The target is a phosphopantetheine-binding protein from Streptomyces.

Target sequence: MPRALDTASLEQAVAEIWCDILDLPVTKPSEDFMASGGDSIQLLRLISRVKSEFGTELSLVEFLKEPTVESVVAAIAAQS

Starting antibody Fv, numbered sequentially along each chain: VH: EVQLVESGGGLVQPGGSLRLSCAASGYTFSSNRVHWVRQAPGKGLEWVGYNDLGLGRSNYNEKFKGRFTISSDKSKNTAYLQMNSLRAEDTAVYYCSRRDSDTGKRYWGQGTLVTVSS VL: DIQMTQSPSSLSASVGDRVTITCRASQAISYNLAWYQQKPGKAPKLLIYSASKLLTGVPSRFSGSGSGTDFTLTISSLQPEDFATYYCQERGEYGWTFGQGTKVEIK

In silico complex, binder last:
């Protein structure tokens, strides 16, 4: 799975997945998943989508410490 | 498997009020947001706003702020659109819409017609 | 406020034709653009999201492209079931904005 996106493009791609799952019109990279209406079912979908789209294993425990788009982007970058 | 049913449409006089309902059925409904979109006869689509069933929070197209209120009852898995001070230009089919985050599919009800006429 | 302008407002085409519809935003937007199909008396149907991502189950003859202010929906070989009205939609900070629609009619 090729990953050649810069940070801004990766943020946009993650934000799109995020907004799709939560059915948001828009999100900021620092917004909290649960404060944006996310629940445990949607969190499992986020984990699944991040793995299928980027090949990244998003750790639930680590994600919940700072559950933001920025954290997902950082996880993808760290595992690429 | 997911079904959305709008109800509460009908004929109302200018200045009147009407409450629409959007009820969802099905076992899995991953998105908590219920969007309202309207379409005047022969016209395009216009976003009204949404309610988040989990948080109870609403957001509106500024055009409707003050006249329309979007709310929900989480225990009934139902969103509401309260329309006040109705005008002839509010005549439209009103749809509700939710997204299944498992499949990415967007579900719509069949719509409920609101006619504002003397 | 972002305005979304579609071109053309209507077009006539034959089965097998390549059809191109454009959507222009009044300000630069991200890839946060979607395309919908609507048939008379029916609710809209999502075809493409994030400008170019085809929803599962949508035929591959549909494609989307573009960025910034200019976006395109292409139907590579028009089929009888494709005669409909098409809407672009921007999902942005202030909510959803739809284009005015493009009606694709039988020639």
């Amino acid at each position: 799975m090729p990953r050649a996106l810069d940070t801004a493009s990766l943020e946009q791609a993650v934000a799109e997945i995020w907004c799709d799952i939560l059915d948001l019109p828009v999100t900021k990279p620092s917004e909290d998943f649960m404060a944006s209406g996310g629940d445990s079912i949607q969190l499992l979908r986020l984990i699944s989508r991040v793995k299928s789209e980027f090949g990244t294993e998003l750790s639930l425990v680590e994600f919940l410490k700072e559950p933001t788009v920025e954290s997902v982007v950082a996880a993808i970058a760290a595992q690429s | 498997e997911v079904q959305l049913v709008e109800s509460g449409g009908g004929l109302v006089q200018p200045g009147g009020s009407l409450r629409l309902s959007c009820a969802a059925s099905g076992y899995t409904f991953s998105s908590n947001r219920v969007h309202w979109v309207r379409q005047a006869p022969g016209k395009g689509l216009e976003w009204v706003g949404y309610n988040d069933l989990g948080l109870g929070r609403s957001n509106y197209n500024e055009k409707f702020k003050g006249r329309f209120t979007i709310s929900s009852d989480k225990s009934k898995n139902t969103a509401y659109l309260q329309m006040n001070s109705l005008r002839a230009e509010d005549t439209a089919v009103y749809y509700c819409s939710r997204r299944d985050s498992d499949t990415g599919k967007r579900y719509w009800g069949q719509g409920t017609l609101v006619t504002v006429s003397s | 406020d972002i305005q979304m302008t579609q071109s053309p407002s209507s077009l006539s085409a034959s089965v097998g034709d390549r059809v191109t519809i454009t959507c222009r935003a009044s300000q630069a937007i991200s890839y946060n653009l979607a395309w919908y199909q609507q048939k008379p008396g029916k609710a809209p149907k999502l075809l493409i999201y994030s400008a170019s991502k085809l929803l599962t189950g949508v035929p591959s003859r549909f494609s989307g492209s573009g960025s910034g202010t200019d976006f395109t929906l292409t139907i590579s070989s028009l089929q009888p079931e494709d005669f409909a009205t098409y809407y672009c939609q921007e999902r942005g900070e202030y909510g959803w904005t739809f284009g005015q629609g493009t009606k694709v009619e039988i020639k």

All structures and binding changes described here are computational predictions, not measurements.

## Candidate 1

Consider heavy L55→D/light G92→P, in CDR-H2 and CDR-L3. The starting design, which is the first parent, cannot be placed reliably on the target, so neither old residue has assignable contacts. The pair tends to worsen predicted binding. The candidate's placement is also uncertain, leaving no structural explanation.

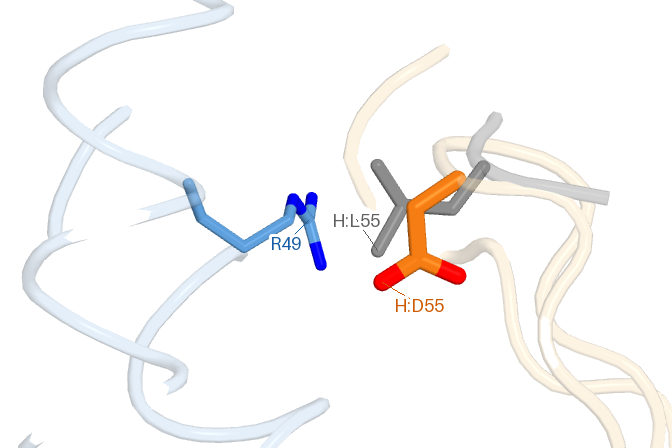
Heavy L55→D with target R49, the old binder overlaid on the new pose; in close-ups, old side chains are gray, new ones orange and target residues blue. Only one of the repeated predictions is pictured each time, with dashes for its possible hydrogen bonds; the description keeps to bonds found in a majority of the models.

## Candidate 2

Light S50→T/W96→Y adds a methyl group in CDR-L2 and shrinks an aromatic ring system in CDR-L3, at positions without established partners. Judged against the parent, it confers diminished predicted binding. No dependable pose emerges to show why.

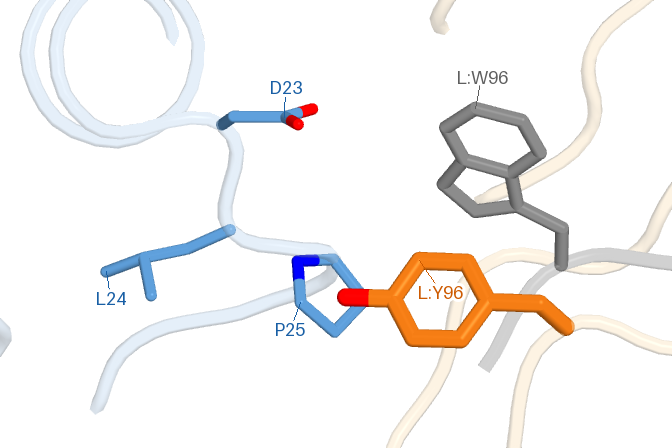
Light W96→Y with target D23, L24 and P25.

## Candidate 3

Heavy S101→P/light R91→Y alters both CDR3 loops, whose contacts are still undefined. The computed effect on binding is unfavorable. Proline restricts the backbone and tyrosine removes a positive charge, but the unresolved complex implicates neither in particular.

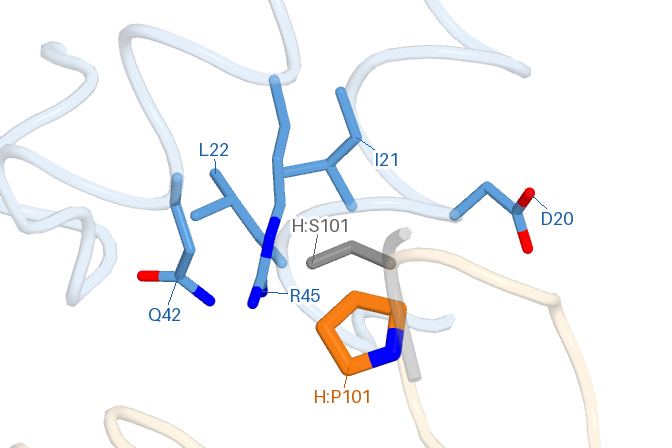
Heavy S101→P with target D20, I21, L22, Q42 and R45.

## Candidate 4

Consider heavy N32→K, which replaces a CDR-H1 amide of unknown role with a long, positive side chain. Predicted binding worsens. Although the target has many acidic residues, this added charge does not settle the antibody on any site.

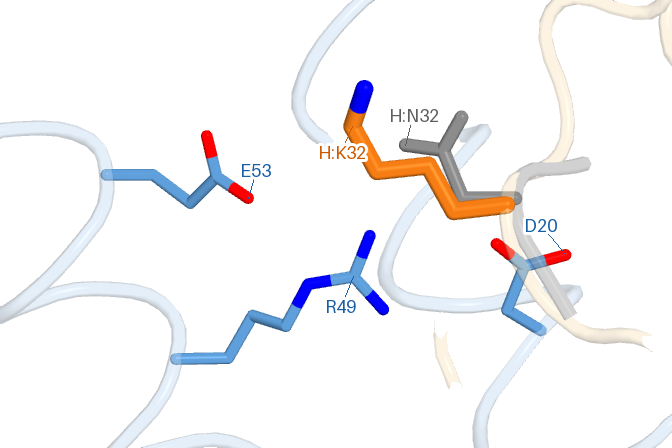
Heavy N32→K with target D20, R49 and E53, the old binder overlaid on the new pose.

## Candidate 5

Heavy L55→N exchanges a leucine with no assigned partner for a polar residue of similar size. Relative to the parent, modelled binding is diminished. The pose remains doubtful, so a preference for hydrophobic character here is only a possibility.

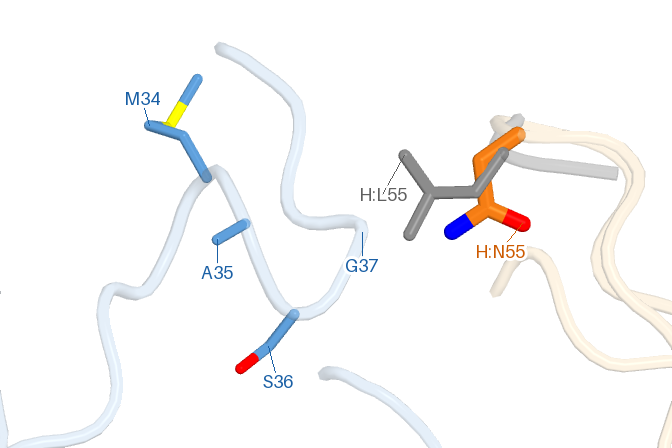
Heavy L55→N with target M34, A35, S36 and G37.

## Candidate 6

Heavy N32→L/L55→Y puts a hydrophobic residue in CDR-H1 and an aromatic one in CDR-H2, again without known contacts to lose. The predicted effect is unfavorable. No credible interface accounts for it, and the starting design remains the parent.

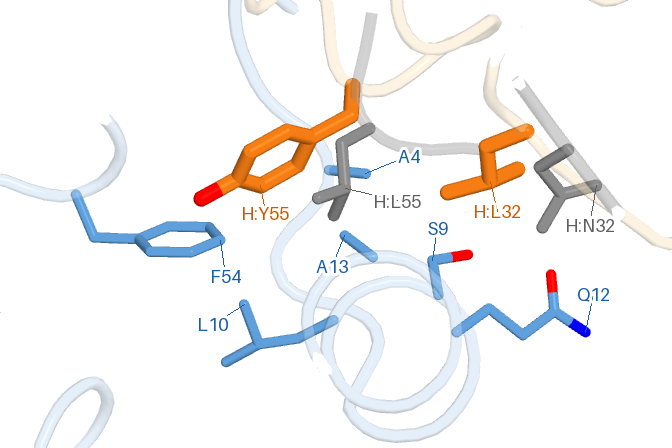
Heavy N32→L/L55→Y with target A4, S9, L10, Q12, A13 and F54, the old binder overlaid on the new pose.

## Candidate 7

Consider heavy F29→S/R99→K/G104→F, with one substitution in CDR-H1 and two in CDR-H3, all at residues lacking defined contacts. Predicted binding improves greatly, and this candidate becomes the parent.

A well-defined pose now appears. Heavy K99 lies against target D20 and D23, forming a salt bridge with D20. Heavy F104 rests on target D20, I21 and R49, while heavy S29 only grazes target I41 and R45. A complementary charge beside a broad packing surface plausibly anchors CDR-H3, although this candidate cannot separate the contributions.

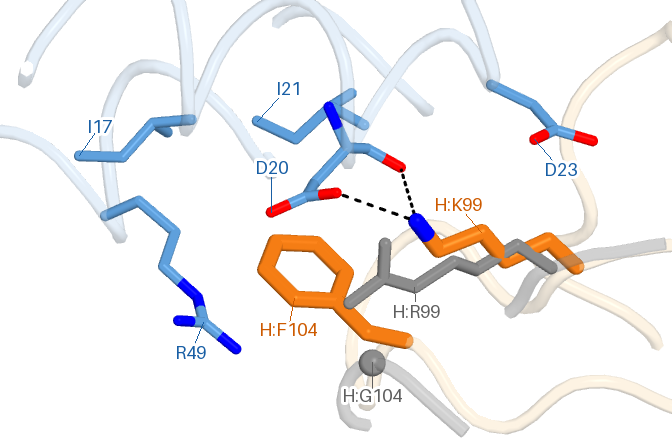
Heavy R99→K/G104→F with target I17, D20, I21, D23 and R49.

## Candidate 8

Heavy R33→Y replaces a CDR-H1 arginine that merely brushes target L22, D23, L24 and P25. Judged against the parent, it confers much stronger predicted binding and is carried forward.

Heavy Y33 packs against target L24 and hydrogen-bonds to the backbone of target S36. Nearby, heavy S31 and H35 gain hydrogen bonds to the target backbone at L22 and D23, respectively, and heavy H35 meets target P25. Heavy N32 loses its bonds to target G37 and D39, and light K53 its salt bridge with target E16. A neutral ring probably suits this patch of leucine and exposed backbone better than a flexible cation, helping the surrounding loop to seat.

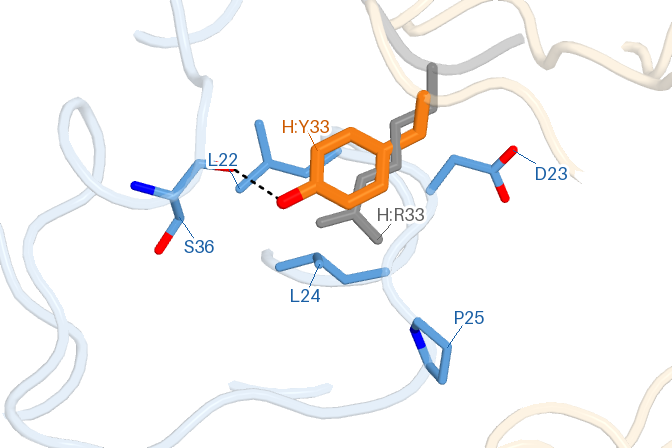
Heavy R33→Y with target L22, D23, L24, P25 and S36.

## Candidate 9

The next substitutions are heavy D102→L/light K53→R/light R91→D. Heavy D102, in CDR-H3, lies against target R45 and hydrogen-bonds through its backbone to target R49. Light K53, in CDR-L2, pairs with target E53. Light R91 forms a salt bridge with target D20, bonds to the backbone of E16 and touches C19 and P25.

The computed effect is strongly unfavorable, and the pose becomes unreliable. Reversing a charge beside target D20 is a likely cause, though removing an acid beside target R45 may also matter.

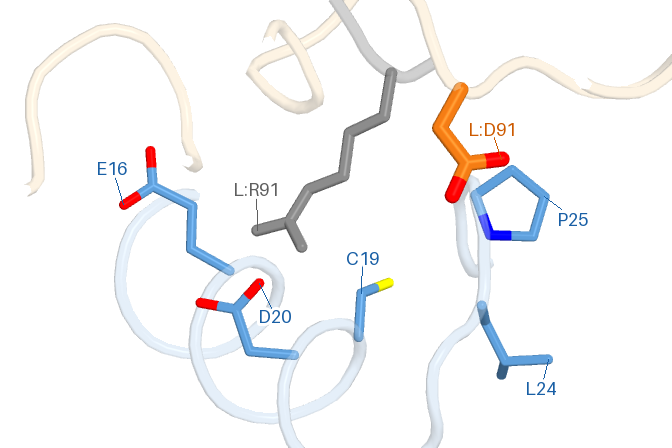
Light R91→D with target E16, C19, D20, L24 and P25.

## Candidate 10

Consider heavy F104→G, which removes the ring lying across target D20, I21 and R49. Predicted binding worsens sharply, and the antibody no longer has a definite placement. This lone reversion shows that the parent depends on the phenylalanine. Glycine presumably leaves target I21 uncovered and makes CDR-H3 more flexible.

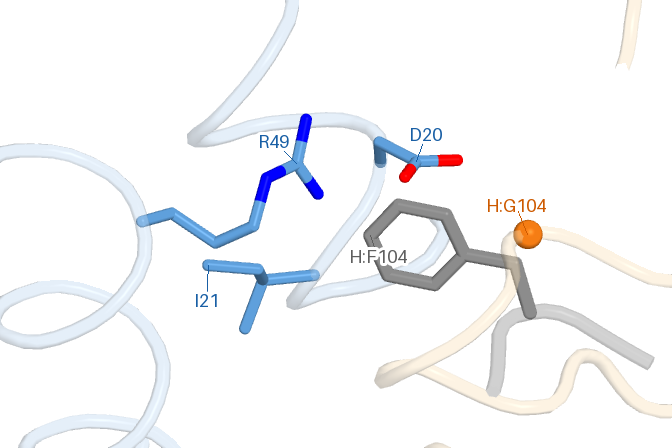
Heavy F104→G with target D20, I21 and R49.

## Candidate 11

Heavy F104→Q/light S50→Y replaces the same ring with a polar side chain and enlarges a serine that hydrogen-bonds to target D20. Against the parent, modelled binding is greatly diminished, with no trustworthy pose. Glutamine may reproduce the ring's packing poorly, consistent with the glycine result, but crowding by the tyrosine could also contribute.

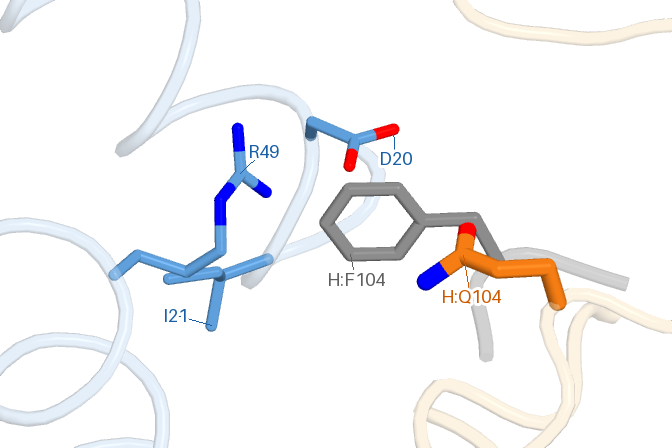
Heavy F104→Q with target D20, I21 and R49.

## Candidate 12

Light R91→K/G92→V changes adjacent CDR-L3 residues. The arginine engages target E16, C19, D20 and P25, while the glycine makes a backbone-to-backbone hydrogen bond with target P25.

The predicted effect is highly unfavorable, and the interface can no longer be resolved. Lysine keeps the charge but may be unable to bridge target D20 and the E16 backbone as the branched guanidinium group can. Alternatively, valine may disturb a backbone conformation that glycine permits.

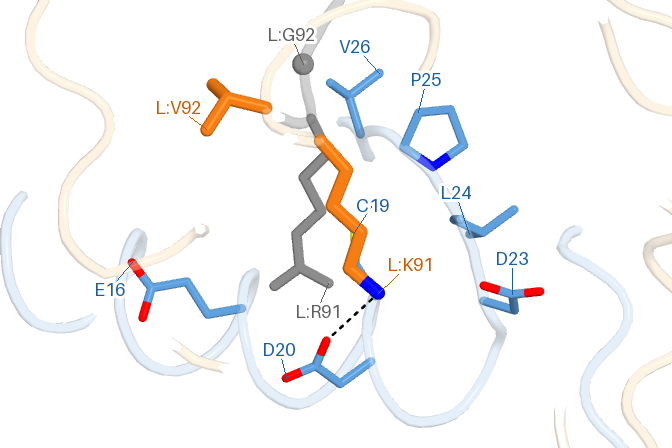
Light R91→K/G92→V with target E16, C19, D20, D23, L24, P25 and V26.

## Candidate 13

Consider heavy Y33→H/L55→F. The tyrosine contacts target L24 and the S36 backbone, and the leucine rests on target A35 and G37. The pair tends to improve predicted binding, giving a new parent.

Heavy H33 keeps the tyrosine's contacts and adds a hydrogen bond to the backbone of target L22. Heavy F55 now covers target M34 and A35. Heavy N32 regains its bond to the target G37 backbone, and heavy Y50 reaches target L24. The compact imidazole, with its two nitrogens, seems suited to linking backbone groups, and phenylalanine to packing on methionine. Either or both may explain the gain.

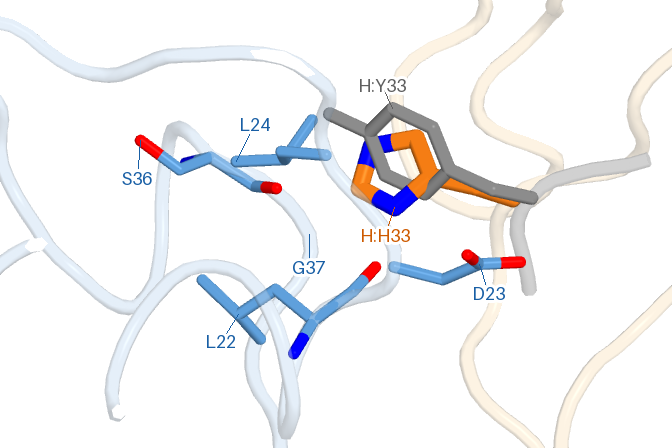
Heavy Y33→H with target L22, D23, L24, S36 and G37.

## Candidate 14

Heavy S29→N/light S50→G/light W96→Y changes three loops. Heavy S29 skims target I41, Q42 and R45, light S50 now only grazes target D20, and light W96 sits against target P25. Judged against the parent, predicted binding is essentially unchanged, so the parent is retained.

Heavy N29 hydrogen-bonds to target R45, while light G50 makes no consistent contact. Light Y96 still meets target P25 and adds bonds to D23 and the L24 backbone. Heavy H35 gains contact with the target D23 side chain, and light S30 packs against target Q12. However, packing is lost between heavy S31 and target L22, heavy H35 and target P25, and light R91 and target C19. These gains and losses may cancel.

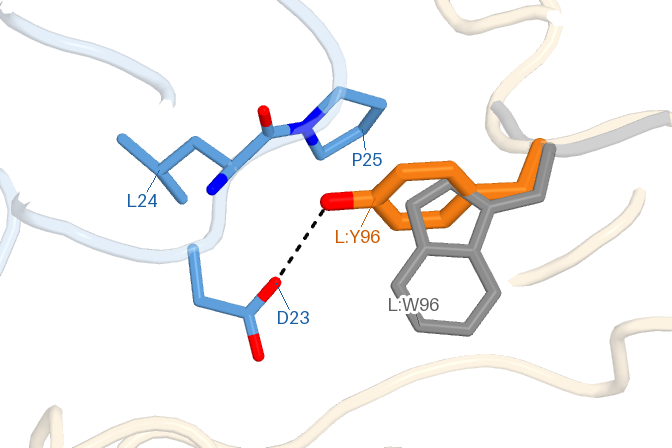
Light W96→Y with target D23, L24 and P25.

## Candidate 15

In heavy R98→Y/light S30→D/light R91→L, the outgoing heavy R98 of CDR-H3 has only marginal contact with target D23. Light S30, in CDR-L1, hydrogen-bonds to target Q12 and E16, and light R91 retains its network around target D20.

The computed effect is strongly unfavorable, leaving no secure pose. Leucine cannot form the arginine's salt bridge, and aspartate may repel target E16. Removing two positive charges and adding a negative one probably suits this acidic surface poorly.

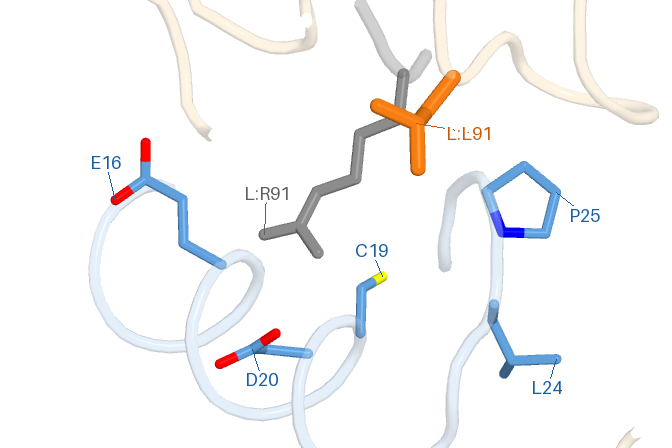
Light R91→L with target E16, C19, D20, L24 and P25.

## What the predictions favor

The best design is candidate 13, carrying heavy F29→S/R33→H/L55→F/R99→K/G104→F and the original light chain. Its interface is confidently modelled, and its predicted binding is far better than that of the starting design.

Final sequences: VH: EVQLVESGGGLVQPGGSLRLSCAASGYTSSSNHVHWVRQAPGKGLEWVGYNDLGFGRSNYNEKFKGRFTISSDKSKNTAYLQMNSLRAEDTAVYYCSRKDSDTFKRYWGQGTLVTVSS VL: DIQMTQSPSSLSASVGDRVTITCRASQAISYNLAWYQQKPGKAPKLLIYSASKLLTGVPSRFSGSGSGTDFTLTISSLQPEDFATYYCQERGEYGWTFGQGTKVEIK

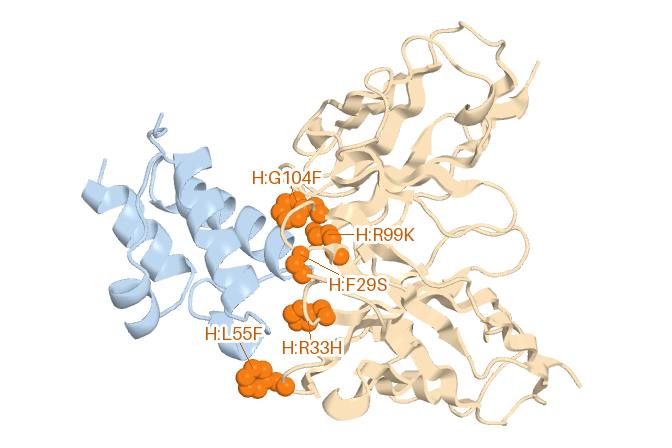
The final complex, with the target pale blue, the binder pale orange and side chains that differ from the start shown as orange spheres.

The predictions favor positive side chains facing the target's acidic residues: heavy K99 and light R91 at target D20, heavy R106 at D23, and light K53 at E53. Heavy D102 supplies the opposite charge for target R45. Beside these pairs, a large hydrophobic ring at heavy 104 covers target I21, an anchor with direct support from a single substitution.

Along the target's L22 to P25 stretch and nearby S36, they favor a ring that can both pack and hydrogen-bond at heavy 33, either histidine or tyrosine. Heavy S31, N32 and H35 and light G92 also bond to the target backbone. Aromatic residues at heavy 50, heavy 55 and light 96 cover target L24, P25, M34 and A35.

The predictions argue against arginine at heavy 33 and against removing the ring at heavy 104. Replacing light R91, even with lysine, or placing an acid near target E16 also appears risky, although these changes occur only in combinations. Extra hydrogen bonds offer no evident predicted benefit when packing is lost elsewhere.